# Side-chain swaps in a nanobody against a PTS EIIA component

The target is the ascorbate-specific PTS system EIIA component from Thermococcus: METICLEDIKTNVEVATWEESVKVAGEILYKNGKITKDYILGMIETIKKLGPYAVIAPGIALPHARPEDGALKVGISIVVLNNPINFGSPNDPVKVVIAFSAPDKTSHVQLLQELAKLLSDEEIRGKLANAKTPQEVVEIIESFKSERSEERN

The starting nanobody, numbered sequentially along its chain, is: QVQLVESGGGLVQAGGSLRLSCAASRRLSDFVFVAWFRQAPGKEREFVAKINLVFGGTTYGDSVKGRFTISRDNAEYLVYLQMDSLKPEDTAVYYCAAGLDLRSTSDEELWDYWGQGTQVTVSS

A model of the two together, with the target as the first chain:
Amino acid sequence: METICLEDIKTNVEVATWEESVKVAGEILYKNGKITKDYILGMIETIKKLGPYAVIAPGIALPHARPEDGALKVGISIVVLNNPINFGSPNDPVKVVIAFSAPDKTSHVQLLQELAKLLSDEEIRGKLANAKTPQEVVEIIESFKSERSEERN
Amino acid sequence: QVQLVESGGGLVQAGGSLRLSCAASRRLSDFVFVAWFRQAPGKEREFVAKINLVFGGTTYGDSVKGRFTISRDNAEYLVYLQMDSLKPEDTAVYYCAAGLDLRSTSDEELWDYWGQGTQVTVSS
């Protein structure tokens, strides 16, 4: 996973709906030059059409759109909600929304595989859901990456 | 360029079994999903089963649940469809599909690669 910066993260976010949570996550990517505004719309419309496909683990949603919908660069945003919300998934309620973008299909699949490694660990999901500051989120992710280096195994 | 090649189709009597294989020209880790669809003459293509290669898990169409099993090989190039308790209504061309995105669903939309299909015929 690429380096995650404080500007990629918002914590203590208050939203009433899943649509609002996706907009907050998408606006981070947009402000950071990773996507176009059409990509934000694409993420929301896809969930409306297909249902809550993006809620891939208890408490975690990974909204995204196709590269062609407006992905400019590889990017990740992380939104930690104060109160969890429902997307309509068996994995509800969602506490952490991680939007991502990739400009091509290969980068897209590689990013999903990296996110799967991070998010397969229930302890990591719990730590992210309870994070109070962007600094805590960065520390959780960097600690995970450090522990999984080939030299530490 | 990705290629998917199905094999294992044929003629079988009702109550019998077949195992279909989908051979991918790339490692399965290059995909998010692999799925089986089927199409009987004069009907729309129908979702059969999919396997999530990234987050794990399998999904089945209602008409095959409990009778069919999707799996992958250890060498990471083959996906199988084990078809047990076959019925005449299972007669169709079976297609392998691969998707690069979590949005690949039971609808045939949003699947990135398709095989050419293999015929399964179940006689009474």

Every structure and binding outcome described here is a computed prediction, not a measurement.

## CDR3 and the neighbouring loops

Round 1 makes the swap E109Y in CDR3, where the glutamate forms a salt bridge with target K49. Predicted recognition of the target is about the same, and the starting design remains the parent, the best design so far on which each swap is made. The tyrosine finds no lasting partner, which suggests that the salt bridge is dispensable.

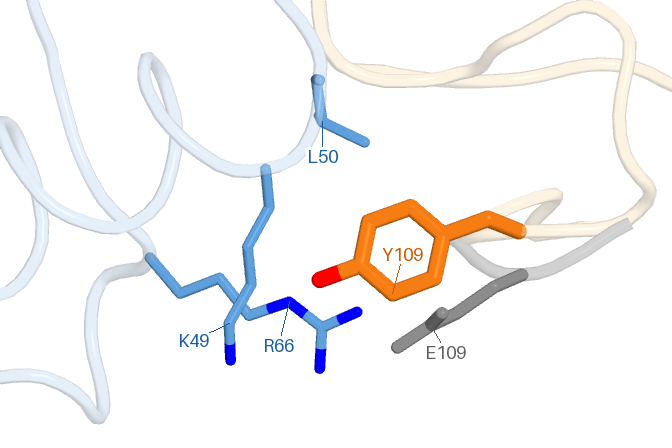
E109Y beside target K49, L50 and R66, with the old side chain in gray, the new one in orange and target residues in blue. Each close-up shows one of several predicted models, with close polar atoms joined by dashes; the discussion ignores those that don't recur across predictions.

Round 2 combines L102H, T105R and D112Q in CDR3. Binder L102 lies against target Y53, I56, H64 and L112, binder T105 meets target L50, and binder D112 pairs with target K105. The computed affinity declines steeply, and the parent stays. The variant cannot be placed reliably on the target. A polar histidine among largely hydrophobic neighbours, a bulky arginine or the lost charge pair could each be responsible.

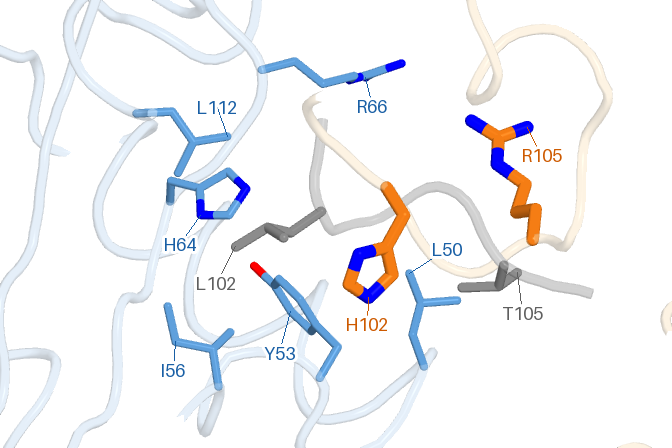
L102H and T105R with target L50, Y53, I56, H64, R66 and L112.

Round 3 brings together F55Y, D101E and D112T. In CDR2, F55 rests on target I56, L62 and A116; in CDR3, D101 hydrogen-bonds to target H64 and H108, and D112 bridges to target K105. Against the parent, these swaps are predicted to leave a far poorer binder, and none is kept. No dependable binding geometry emerges. A hydroxyl may suit the nonpolar patch badly, a longer acid may misalign hydrogen bonds, and threonine cannot form a salt bridge, but these effects are not separated.

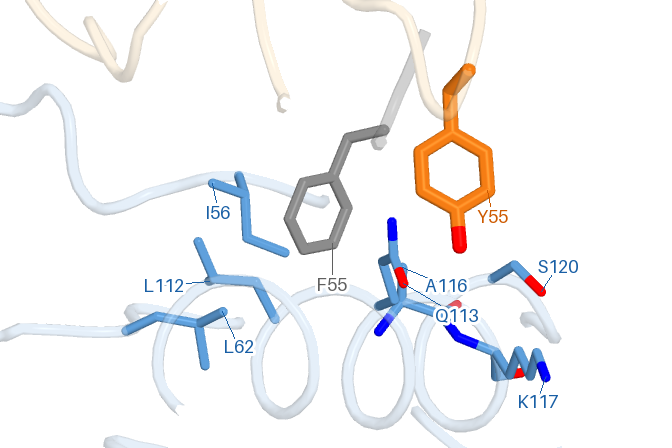
F55Y, laid onto the parent's pose, near target I56, L62, L112 and A116.

Round 4 tests F31Y, L102Y and L110G. Binder F31, in CDR1, grazes target V109, binder L110 brushes target L50 and R66, and binder L102 sits among target Y53, I56, H64 and L112. Modelled in complex, the variant seems no different as a binder, so the parent is retained.

Positions 31 and 110 stay peripheral. Binder Y102 loses target Y53, keeps its other partners and adds a backbone hydrogen bond to target H64. Elsewhere, binder V32 reaches target L112, and binder V54 and F55 reach target K117, while F55 leaves target I56 and L62 and binder L100 loses its backbone bond to target H108. Gains and losses may roughly cancel.

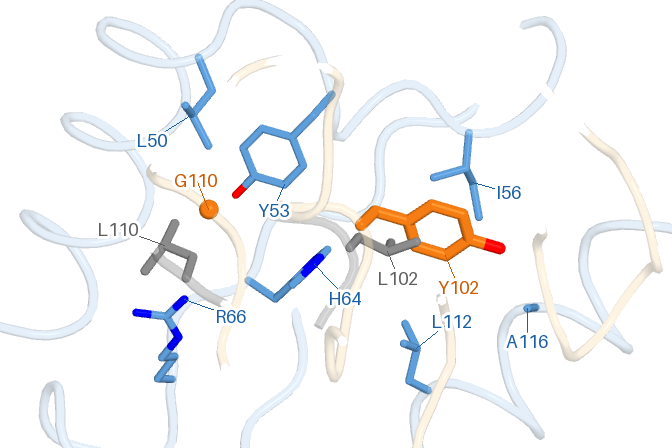
L102Y and L110G among target L50, Y53, I56, H64, R66 and L112.

Round 5 introduces L100D in CDR3, where the leucine lies against target K105 and V109 and makes a backbone hydrogen bond to target H108. The predicted hold on the target loosens, and the swap is dropped. The variant's placement is uncertain. Although aspartate might in principle pair with the lysine, the site probably prefers a nonpolar side chain to cover the valine.

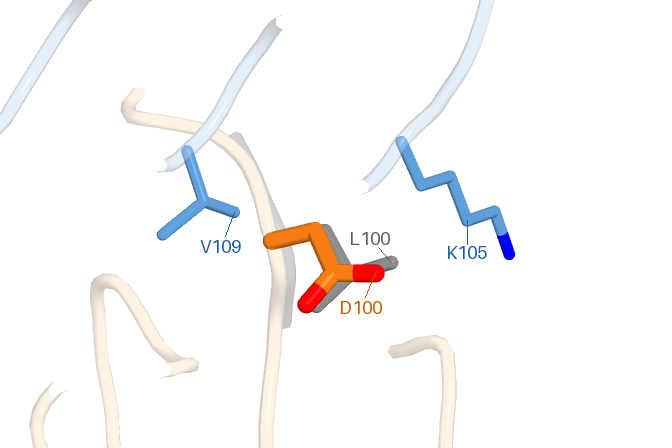
L100D next to target K105 and V109.

Round 6 makes the swap F31I, replacing the CDR1 ring that only skims target V109. The model expects binding to fall, so phenylalanine stays. Isoleucine makes no persistent contact, and binder L100 loses both its packing against target V109 and its backbone bond to target H108. The ring may therefore act indirectly by supporting CDR3, a role that tyrosine could partly fill in round 4.

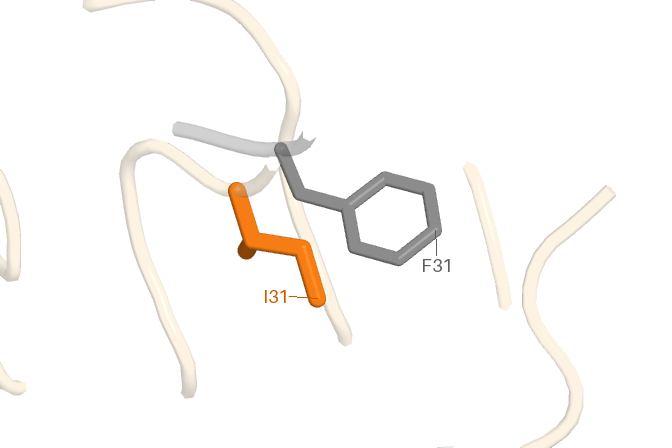
F31I, with no target residue near enough to be drawn.

## CDR2 and the centre of CDR3

Round 7 tries F55L, at the ring covering target I56, L62 and A116. Predicted recognition is intact, with no clear gain, and the parent is unchanged. Leucine keeps target I56 and A116 but not L62, while binder V32 and L110 settle against target L112 and L50, respectively. An aromatic ring appears not to be essential here.

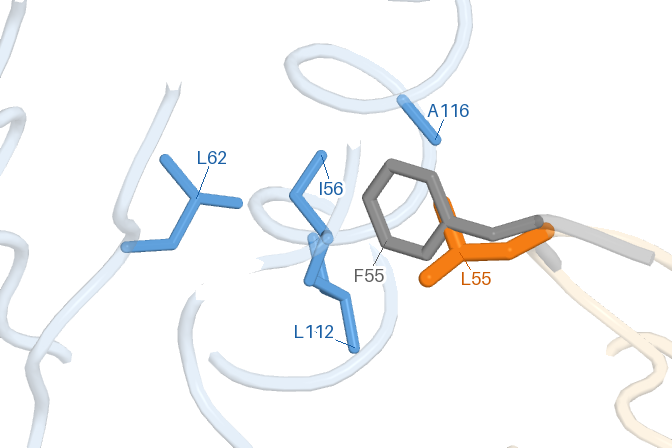
F55L against target I56, L62, L112 and A116.

Round 8 joins L100I, L102I and R103L. Binder L100 contacts target K105, H108 and V109, and binder L102 contacts target Y53, I56, H64 and L112. Binder R103 stretches across target T46, L50, Y53, A65 and R66, close to the positive charge of the last. The modelled affinity declines sharply, and all three are discarded. With no trustworthy complex to inspect, the cause is open: isoleucine's branching near the backbone may distort the loop, or position 103 may need a longer side chain.

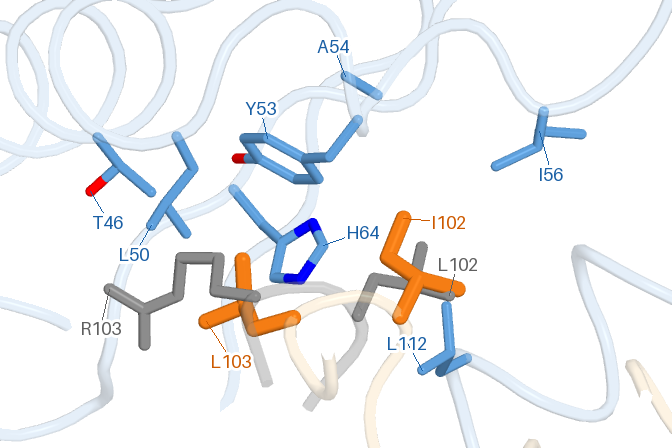
R103L and L102I with target T46, L50, Y53, I56, H64 and L112.

Round 9 tests F55I, again replacing the ring on target I56, L62 and A116. The swap is predicted to leave a poorer binder than the parent and is not carried forward. The model settles on no reliable arrangement. Since leucine is tolerated and its isomer is not, shape seems to matter as well as hydrophobicity, with branching at the beta carbon a plausible obstacle.

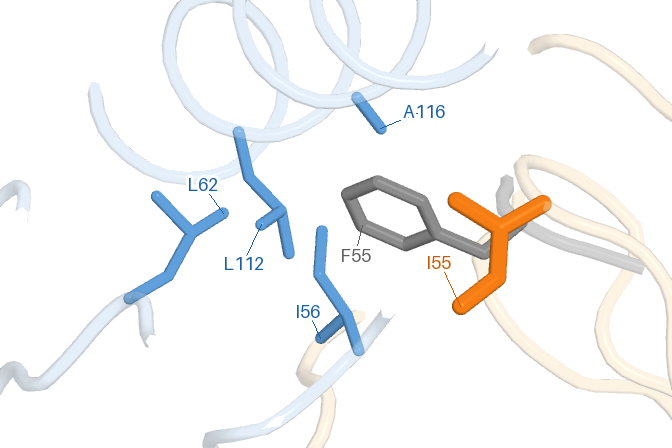
F55I beside target I56, L62, L112 and A116.

Round 10 makes the swap V54L in CDR2, where valine touches the helical target residues L112 and Q113. Modelled with the target, the variant appears to be a stronger binder, and it becomes the parent. Leucine keeps both partners, and the neighbouring binder F55 now also reaches target L115. The longer side chain probably fills the space against the helix better and adjusts how the loop sits.

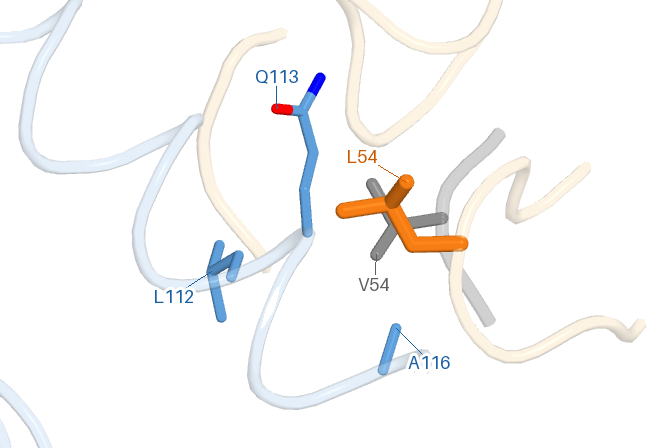
V54L against target L112, Q113 and A116.

Round 11 combines L53T, R103K and T105G. Binder L53 has no stable contact, binder T105 touches target L50, and binder R103 lies along target T46, L50, Y53 and the like-charged R66. The predicted hold on the target tightens, and all three swaps join V54L in the parent.

Binder K103 keeps target T46, L50 and Y53, adds target H64 and A65, and no longer crowds target R66. Binder T53 and G105 make no lasting contacts, and binder L100 slips off target K105. Reduced charge repulsion is a reasonable explanation, although lysine is also positive and no one swap can be credited.

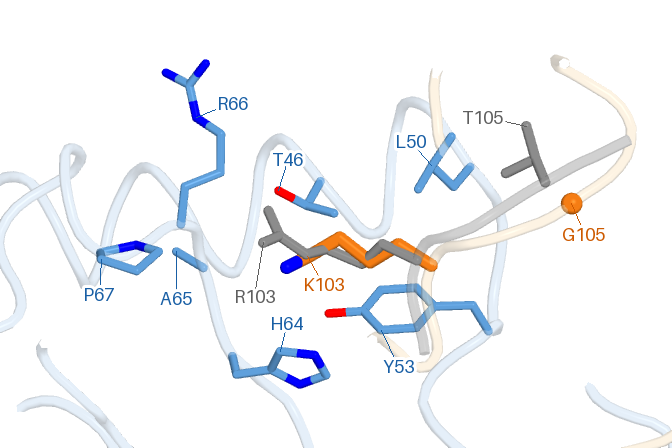
R103K and T105G with target T46, L50, Y53, H64, A65 and R66.

Round 12 introduces G57Q at a CDR2 glycine with no regular partner on the target. The model expects binding to fall a long way, and glycine is retained. Glutamine hydrogen-bonds to the backbone of target I56, and binder V32 and L54 gain target L112 and A116, respectively. However, binder F55 loses target L62 and L115, and binder L100 loses its backbone bond to target H108. Accommodating a side chain here seems to shift the binder at a cost that the new bond cannot repay.

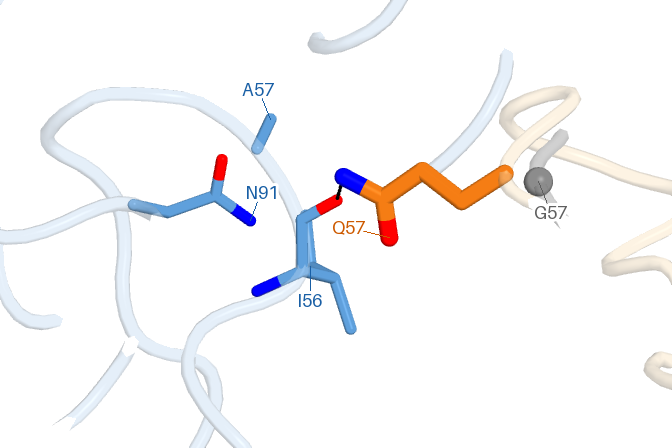
G57Q near target I56, A57 and N91.

Round 13 tries L54H, at the leucine resting on target L112 and Q113. Predicted recognition is much poorer, so leucine stays. No convincing placement is found from which to read new contacts. A polar, flat imidazole is probably a poor match for a surface that accepts valine and favors leucine.

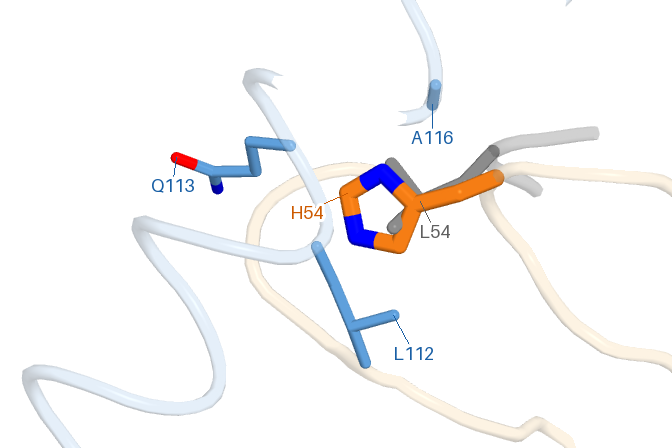
L54H beside target L112, Q113 and A116.

## CDR1 and the flanks of CDR3

Round 14 combines S29F, L100I and D112E. In CDR1, S29 makes a backbone hydrogen bond to target Q113; binder L100 engages target H108 and V109, and binder D112 pairs with target K105. The computed affinity declines heavily, and the parent stands. The complex is too uncertain to assign blame. L100I and changes to binder D112 also feature in earlier steep losses, but neither is tested alone.

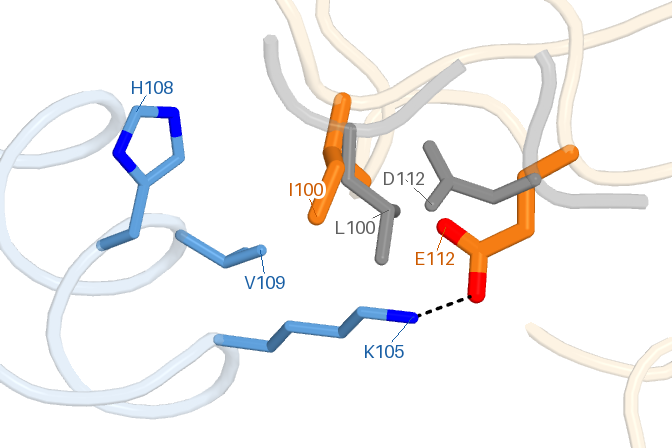
L100I and D112E with target K105, H108 and V109.

Round 15 makes the swap F33Y at a CDR1 residue with no sustained target contact. Against the parent, it is predicted to give a better binder, and it is kept. Tyrosine has no sustained contact either, so the contacts do not explain the gain. Its hydroxyl might help to organize the binder's own loops.

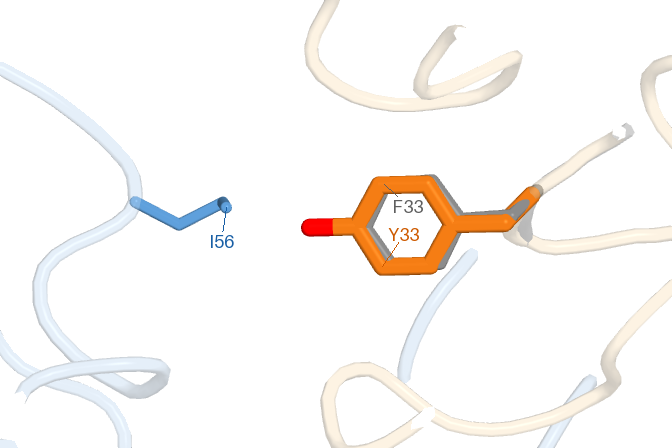
F33Y with target I56.

## The interface as a whole

The best design carries F33Y, L53T, V54L, R103K and T105G, and is predicted to bind far better than the start, with a confidently modelled interface.

Its sequence is: QVQLVESGGGLVQAGGSLRLSCAASRRLSDFVYVAWFRQAPGKEREFVAKINTLFGGTTYGDSVKGRFTISRDNAEYLVYLQMDSLKPEDTAVYYCAAGLDLKSGSDEELWDYWGQGTQVTVSS

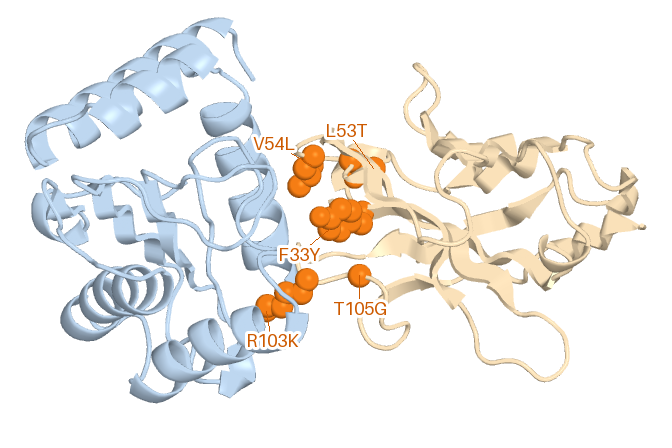
The final complex, with the target in pale blue, the binder in pale orange and side chains that differ from the start as orange spheres.

The predictions favor a hydrophobic pair in CDR2. Leucine is the best residue tried at binder position 54, against target L112 and Q113. Phenylalanine at 55 covers target I56, L62, L115, A116 and L119, and leucine is tolerated there in the starting design.

In CDR3, the favored design has leucine at 100 on target V109, aspartate at 101 hydrogen-bonded to target H64, and leucine at 102 among target Y53, I56, L62, H64 and L112. Lysine at 103 lays its long chain along target T46, L50 and Y53 and bonds to the backbone of target A65. Backbone hydrogen bonds from binder S29 and L100 to target Q113 and H108 persist, as does the salt bridge from binder D112 to target K105. Behind these contacts, the models prefer an aromatic residue at binder position 31, tyrosine at 33 and glycine at 57.

The predictions argue against histidine at binder position 54, isoleucine at 31 or 55, glutamine at 57 and aspartate at 100. They also counsel caution in changing several contact residues at once, and favor modest refinements of shape that preserve the hydrophobic packing of CDR2 and CDR3.